# Nanobody loops against the staphylococcal protein C273_08521

The target was UPF0435 protein C273_08521 from Staphylococcus.

Target sequence: MAKNIEDMIIDIRERLNLVNQGVLDPESFSEEDKSEIEEIHSFVSSKDNFTPSEMSAITEALGQLRK

Starting nanobody, numbered sequentially along the chain: QVQLQESGGGLVQPGGSLRLSCAASGFSKRVVNFSWVRQAPGEGREWVSDISGIDGRPFYADSVKGRFTIARDNVKNTLYLLMDSLKSDDTAVYYCARTLRLSDDPSDIVVLHWGQGTQVTVSS

Co-folded model of the target and the binder:
Amino acid sequence: MAKNIEDMIIDIRERLNLVNQGVLDPESFSEEDKSEIEEIHSFVSSKDNFTPSEMSAITEALGQLRK
Amino acid sequence: QVQLQESGGGLVQPGGSLRLSCAASGFSKRVVNFSWVRQAPGEGREWVSDISGIDGRPFYADSVKGRFTIARDNVKNTLYLLMDSLKSDDTAVYYCARTLRLSDDPSDIVVLHWGQGTQVTVSS
């Protein structure tokens, strides 16, 4: 069973070592996008290190899903 | 859960044509990027083409420019690859993939989800 959206967004912030990112506010996301958030969370969980380009792409993809 | 299902592969003679389809389901209603990526026998995976979900701009690897055409039907959430003038070097498994672009180079991608792949064989 996948985590709820809020838990996944929090976990993504922690894994990317992001502090105070407004685009990643857990309350900004809708249940209709849960499957896409799950795909992003799975990728973020699959590795320990991210390049600046990867971090930007992940943040932008999540930003496009905000309410 | 998300799903990518490719179809349309097969055996074709050089100079022939095929149309590949990729049905996507379970992805966000928002427009997201999907790409075609192929893997020839004994080789790594090679980005082939994608199309911007935002403005519909197509992008192609140099090896397929002028021969392949990508299209996307946002209503059916289906991605197509029309392959013309096929050559033996095009023989590969063709994957539909949910991708993120990392830079202005369209081949600079991360794959979030792979389809199952469809075999294309170009043989005389």

Every structure and outcome described here was computed, and none was measured.

## The CDR3 loop

The first variant carried I109R in the binder's CDR3, and predicted affinity was essentially unchanged. Neither isoleucine nor arginine made a lasting contact with the target, which probably explains why a charge could replace a hydrophobic side chain to so little effect. The starting design remained the incumbent, the best design so far.

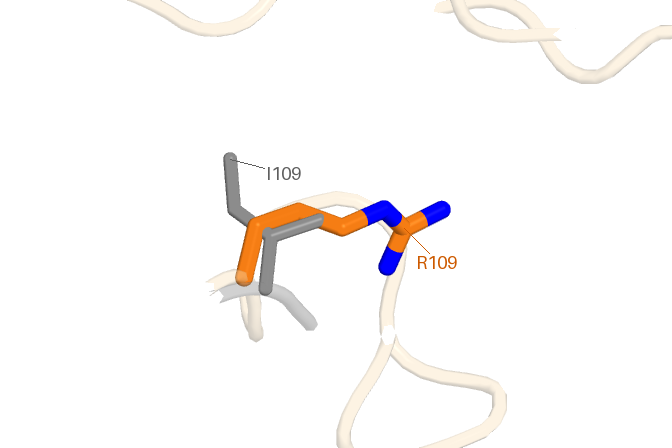
The I109R site, with the old side chain in gray and the new in orange; target residues, blue in close-ups, are too distant to appear here. Throughout, dashed lines are the polar contacts of just the one model drawn; the text goes by what most predictions agree on, which may be fewer bonds.

R101P and V110I, both in CDR3, were together predicted to improve binding. Proline, like the arginine before it, only grazed target A57. V110 had packed against target F43, and the longer isoleucine also reached target E54. Elsewhere, the backbone of binder G26 gained a hydrogen bond to target S35, while binder V2, S28 and L100 lost packing against target S35, E36 and I58, respectively. Fuller packing at 110 or a loop stiffened by proline could account for the gain. Both mutations were carried forward.

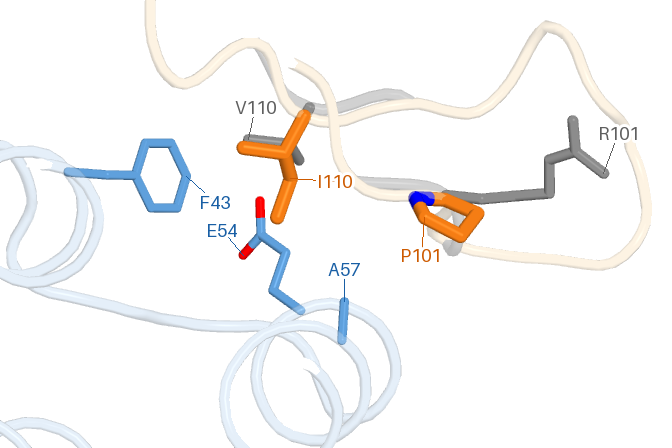
V110I and R101P with target F43, E54 and A57.

## The acidic residues and the surface around target F43

Combining R30W in CDR1 with L112Y in CDR3 had a strongly negative predicted effect. In the incumbent, R30 formed a salt bridge with target D33, hydrogen-bonded to the backbone of target Q64 and L65, and rested against that leucine. Binder L112 lay against target I40 and F43. The variant could not be placed reliably on the target, so its contacts were unknown. Tryptophan cannot form the salt bridge, and tyrosine adds bulk and a hydroxyl at a nonpolar site, so either might have been responsible.

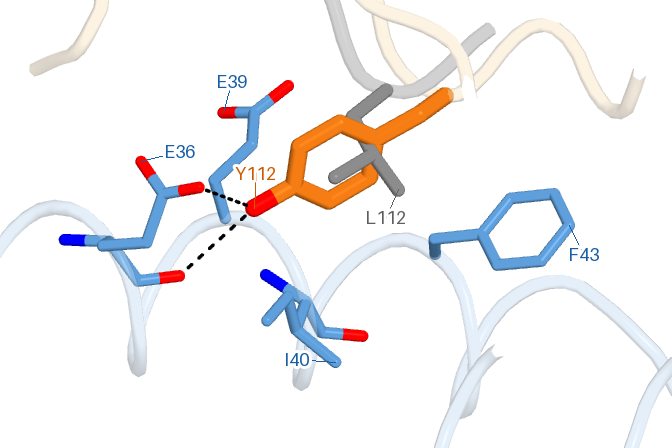
L112Y with target E36, E39, I40 and F43.

The CDR3 mutation R98I was predicted to weaken binding. Arginine had formed a salt bridge with target E36, whereas isoleucine found no stable partner. CDR1 contacts also shifted: the backbone at binder R30 and V31 gained hydrogen bonds to target E36 and binder F27 met target S35, but binder G26 and S28 lost their bonds to target S35 and D33. The new contacts apparently did not make up for removing a positive charge beside an acidic helix.

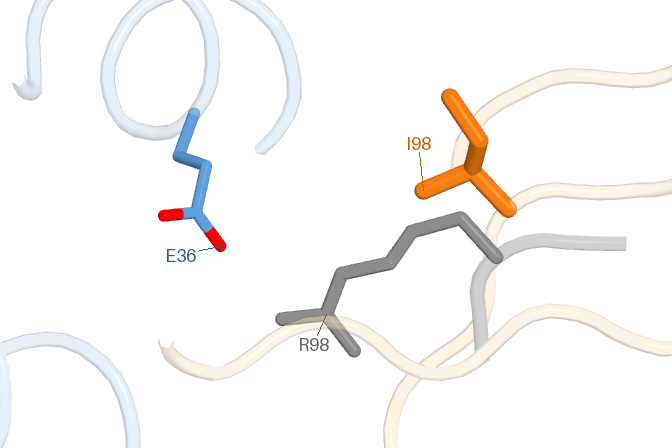
R98I with target E36.

A variant with R30P and L112P ranked far worse than the incumbent. No dependable binding geometry emerged. Proline offers neither the charge that R30 presented to target D33 nor the reach of L112 toward target I40 and F43, and it restricts the backbone as well. Because these positions again changed together, their contributions could not be separated.

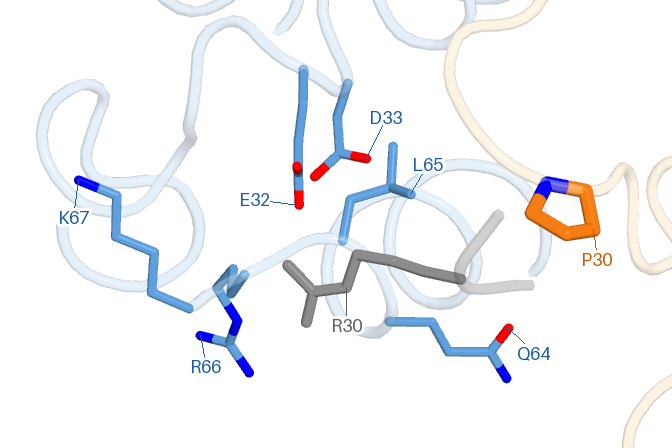
R30P, laid onto the earlier design's pose, with target residues including D33, Q64, L65 and R66.

With I110L alone, predicted affinity was higher. Both isomers packed against target F43 and E54, so the partners at this CDR3 site did not explain the gain. Leucine branches farther from the backbone and may have fitted the surface more comfortably. In the binder's CDR1, S28 switched its hydrogen bond from target D33 to target E36, the V31 backbone bonded to that same glutamate, and R30 added packing against target D33. Binder H113 lost its contacts with target E39. This variant became the incumbent.

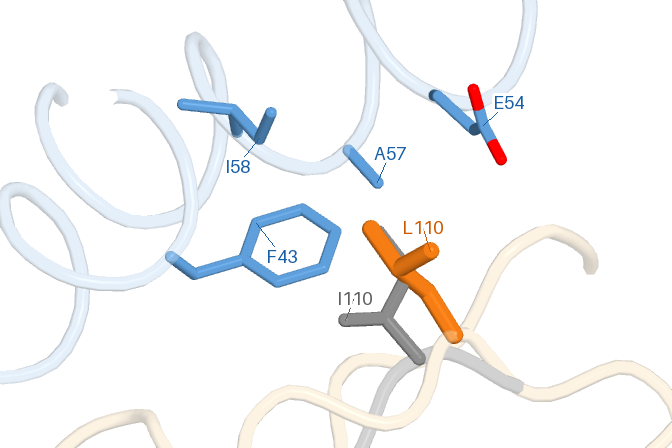
I110L with target F43, E54, A57 and I58.

## CDR1 and CDR3 against the target helices

V32K, in CDR1, was predicted to impair binding. Valine had packed against target E36 and I40 while its backbone hydrogen-bonded to the glutamate. Lysine kept none of these contacts, and the surrounding changes that had accompanied I110L were reversed. A nearby acidic residue was evidently not enough to suit a long, charged side chain in a site that had held a compact, nonpolar one.

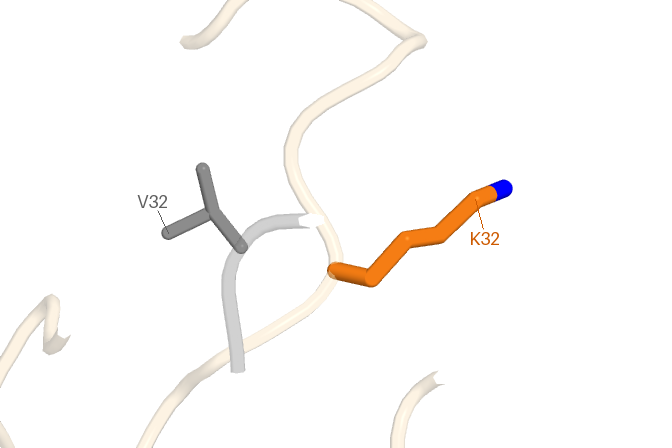
V32K, with the old binder laid onto the new pose and no target residue near enough to draw.

Predicted affinity was much lower for the CDR3 pair L100N and V111W. Binder L100 had covered a hydrophobic patch formed by target A57, I58 and A61, while binder V111 only brushed target F43. The variant had no trustworthy placement. Polar asparagine would be a poor match for that patch, although the bulky tryptophan might also have disturbed the loop.

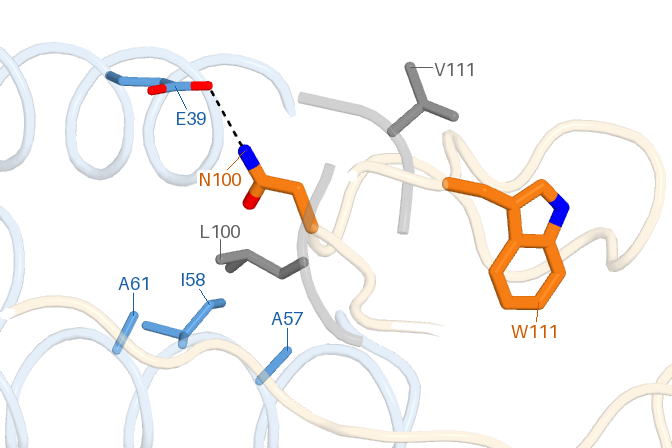
L100N and V111W with target E39, A57, I58 and A61.

The CDR1 mutations F27M and V32Y were predicted to weaken binding greatly. Methionine gave up the packing of F27 against target E39. Tyrosine packed against target E36, E39 and I40, and a hydrogen bond to the backbone of target E36 replaced the one made by valine's own backbone. Meanwhile, binder R30 lost its salt bridge to target D33 and its packing against target D33 and L65. The larger ring may have gained local contacts at a neighbour's expense, though F27M could share the blame.

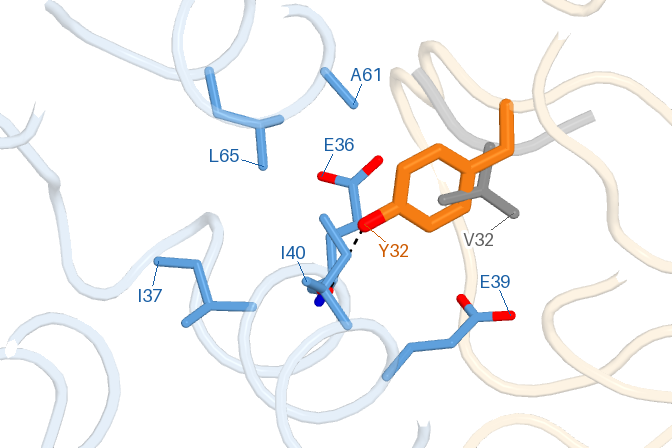
V32Y with target residues including E36, E39, I40 and L65.

For L100F with the reversion L110I, both in CDR3, the predicted effect was strongly negative. The two leucines had packed against target A57, I58 and A61 and against target F43 and E54, respectively, but the variant's position on the target was uncertain. Since isoleucine at 110 had previously allowed a well-defined complex, crowding by the rigid phenyl ring at 100 seemed the likelier main cause.

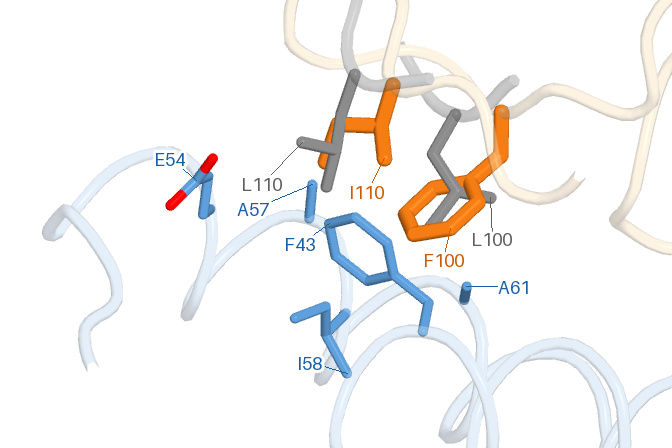
L100F and L110I with target F43, E54, A57, I58 and A61.

Pairing V32L with L110I gave a variant that ranked worse. Leucine at 32 packed against target E36 and E39, without valine's backbone hydrogen bond or its contact with target I40. Isoleucine at 110 retained target F43 and E54, and binder R30 lost packing against target D33. L110I undid an earlier gain, so the cost of V32L itself was unclear. The incumbent kept V32 and L110.

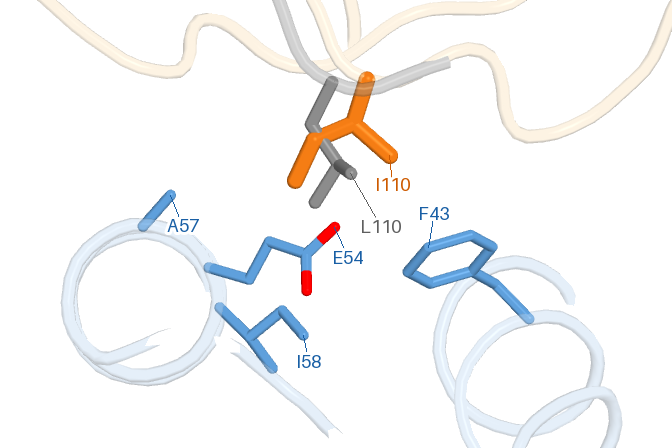
L110I with target F43, E54, A57 and I58.

## The rim and the hydrophobic centre

K29P in CDR1 and I54P in CDR2 were together predicted to strengthen binding greatly. Before and after, binder position 29 only skimmed target E36 and position 54 only skimmed target Q64, so the contacts offered no explanation. Proline may have held one or both loops in a shape suited to binding, but neither mutation was tested alone. Both entered the incumbent.

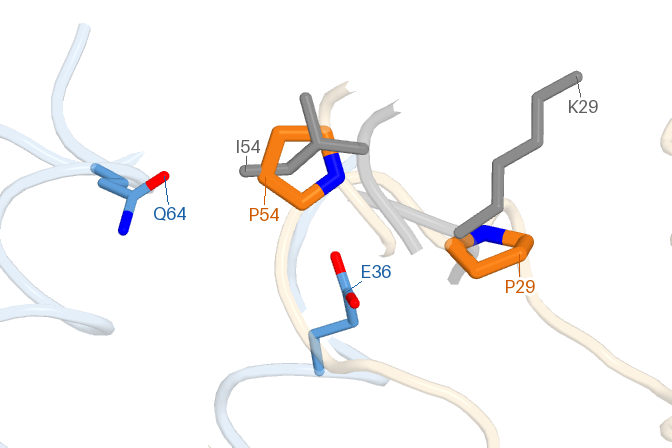
K29P and I54P with target E36 and Q64.

Restoring two starting CDR3 residues through P101R and L110V lowered predicted affinity. Position 101 remained in marginal contact with target A57. Leucine at 110 had spanned target F43, E54 and I58, whereas the shorter valine reached only the phenylalanine. Binder V32 gained packing against target I40, apparently too little to offset the reduced coverage or the loss of proline.

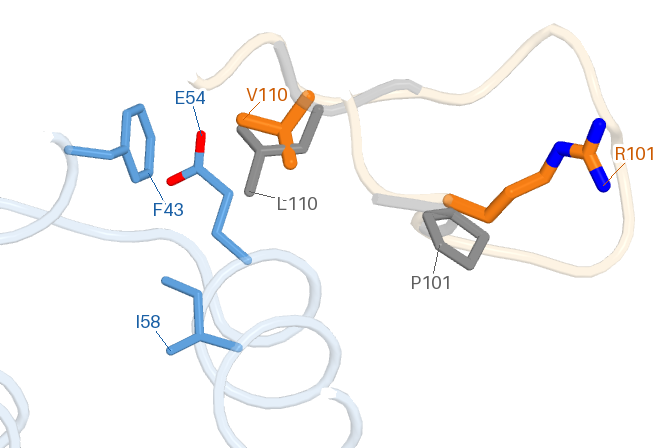
L110V and P101R with target F43, E54 and I58.

The predicted effect of P29D with V32L, both in CDR1, was negative. Aspartate hardly touched target E36, much like proline. Leucine kept the backbone bond and packing with target E36 and added target E39, while binder L112 gained target I40. However, binder R98 lost its salt bridge to target E36, binder R30 its bond to the backbone of target L65, and binder L100 its packing against target A57. A looser loop, an added negative charge or extra bulk at 32 could each have contributed.

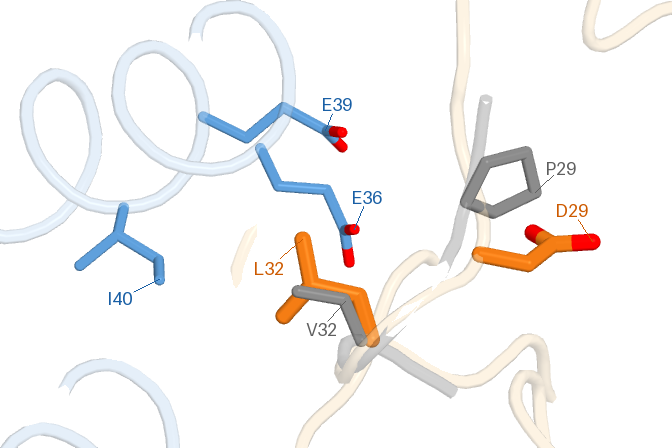
V32L and P29D with target E36, E39 and I40.

P29Y in CDR1, combined with L100V in CDR3, ranked worse than the incumbent. Tyrosine stayed at the fringe of target E36. Valine only grazed target A57 and A61, where leucine had packed against both and against target I58. It was probably too short for the patch, although removing P29 may also have mattered.

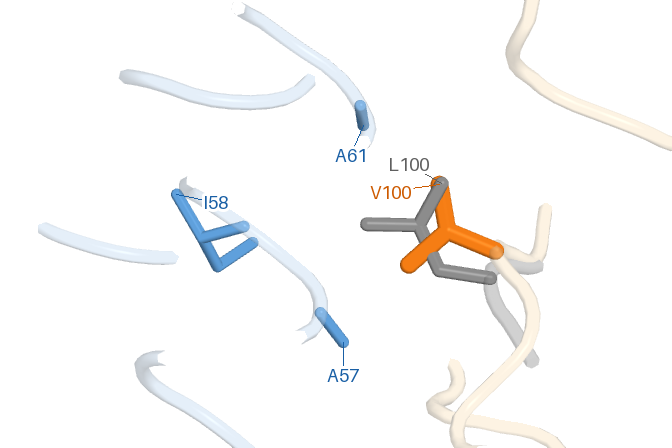
L100V with target A57, I58 and A61.

F27Y in CDR1 and L110F in CDR3 were predicted to impair binding severely. Either ring at 27 made only glancing contact with target S35. Phenylalanine at 110 kept leucine's partners, target F43, E54 and I58, but binder L100 lost target I58 and binder L102 lost target E54. This suggested that the larger side chain displaced its neighbours, though an effect of F27Y could not be excluded.

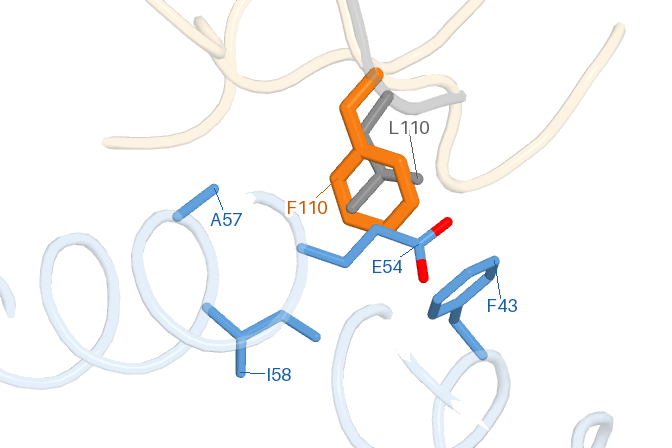
L110F with target F43, E54, A57 and I58.

## The interface as a whole

The best design overall carried K29P, I54P, R101P and V110L. It ranked far better than the start, and its interface was modelled with confidence.

Final sequence: QVQLQESGGGLVQPGGSLRLSCAASGFSPRVVNFSWVRQAPGEGREWVSDISGPDGRPFYADSVKGRFTIARDNVKNTLYLLMDSLKSDDTAVYYCARTLPLSDDPSDILVLHWGQGTQVTVSS

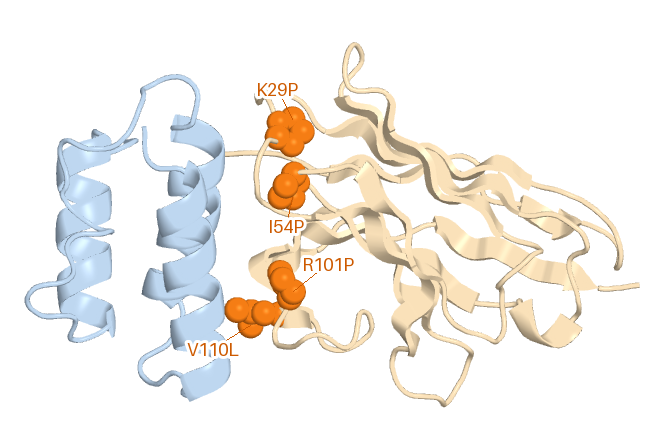
The whole final complex, with the target in pale blue, the binder in pale orange and the side chains that differ from the start as orange spheres.

The predictions favored medium-sized aliphatic side chains in CDR3 against the target helices. Binder L100 covered target A57, I58 and A61, binder L102 met target S53 and E54, binder L110 spanned target F43, E54 and I58, and binder L112 lay against target F43. Leucine outranked isoleucine at 110 in a direct comparison.

They also favored arginines facing the acidic residues, with binder R30 paired to target D33 and binder R98 to target E36 and E39. Hydrogen bonds ran from the backbone of binder residues 30 to 32 to target E36, and from binder H113 to target E39. Binder V31 packed against target A61, Q64 and L65, and compact valine was preferred at 32. Prolines at the peripheral positions 29, 54 and 101 accompanied gains, although none was isolated.

The clearest things to avoid, on these predictions, were lysine at 32 and trading the charge at 98 for isoleucine. Paired mutations also argued, less directly, against replacing R30 or L112, putting a short or polar side chain at 100, and introducing aromatic rings at 32, 100 or 110.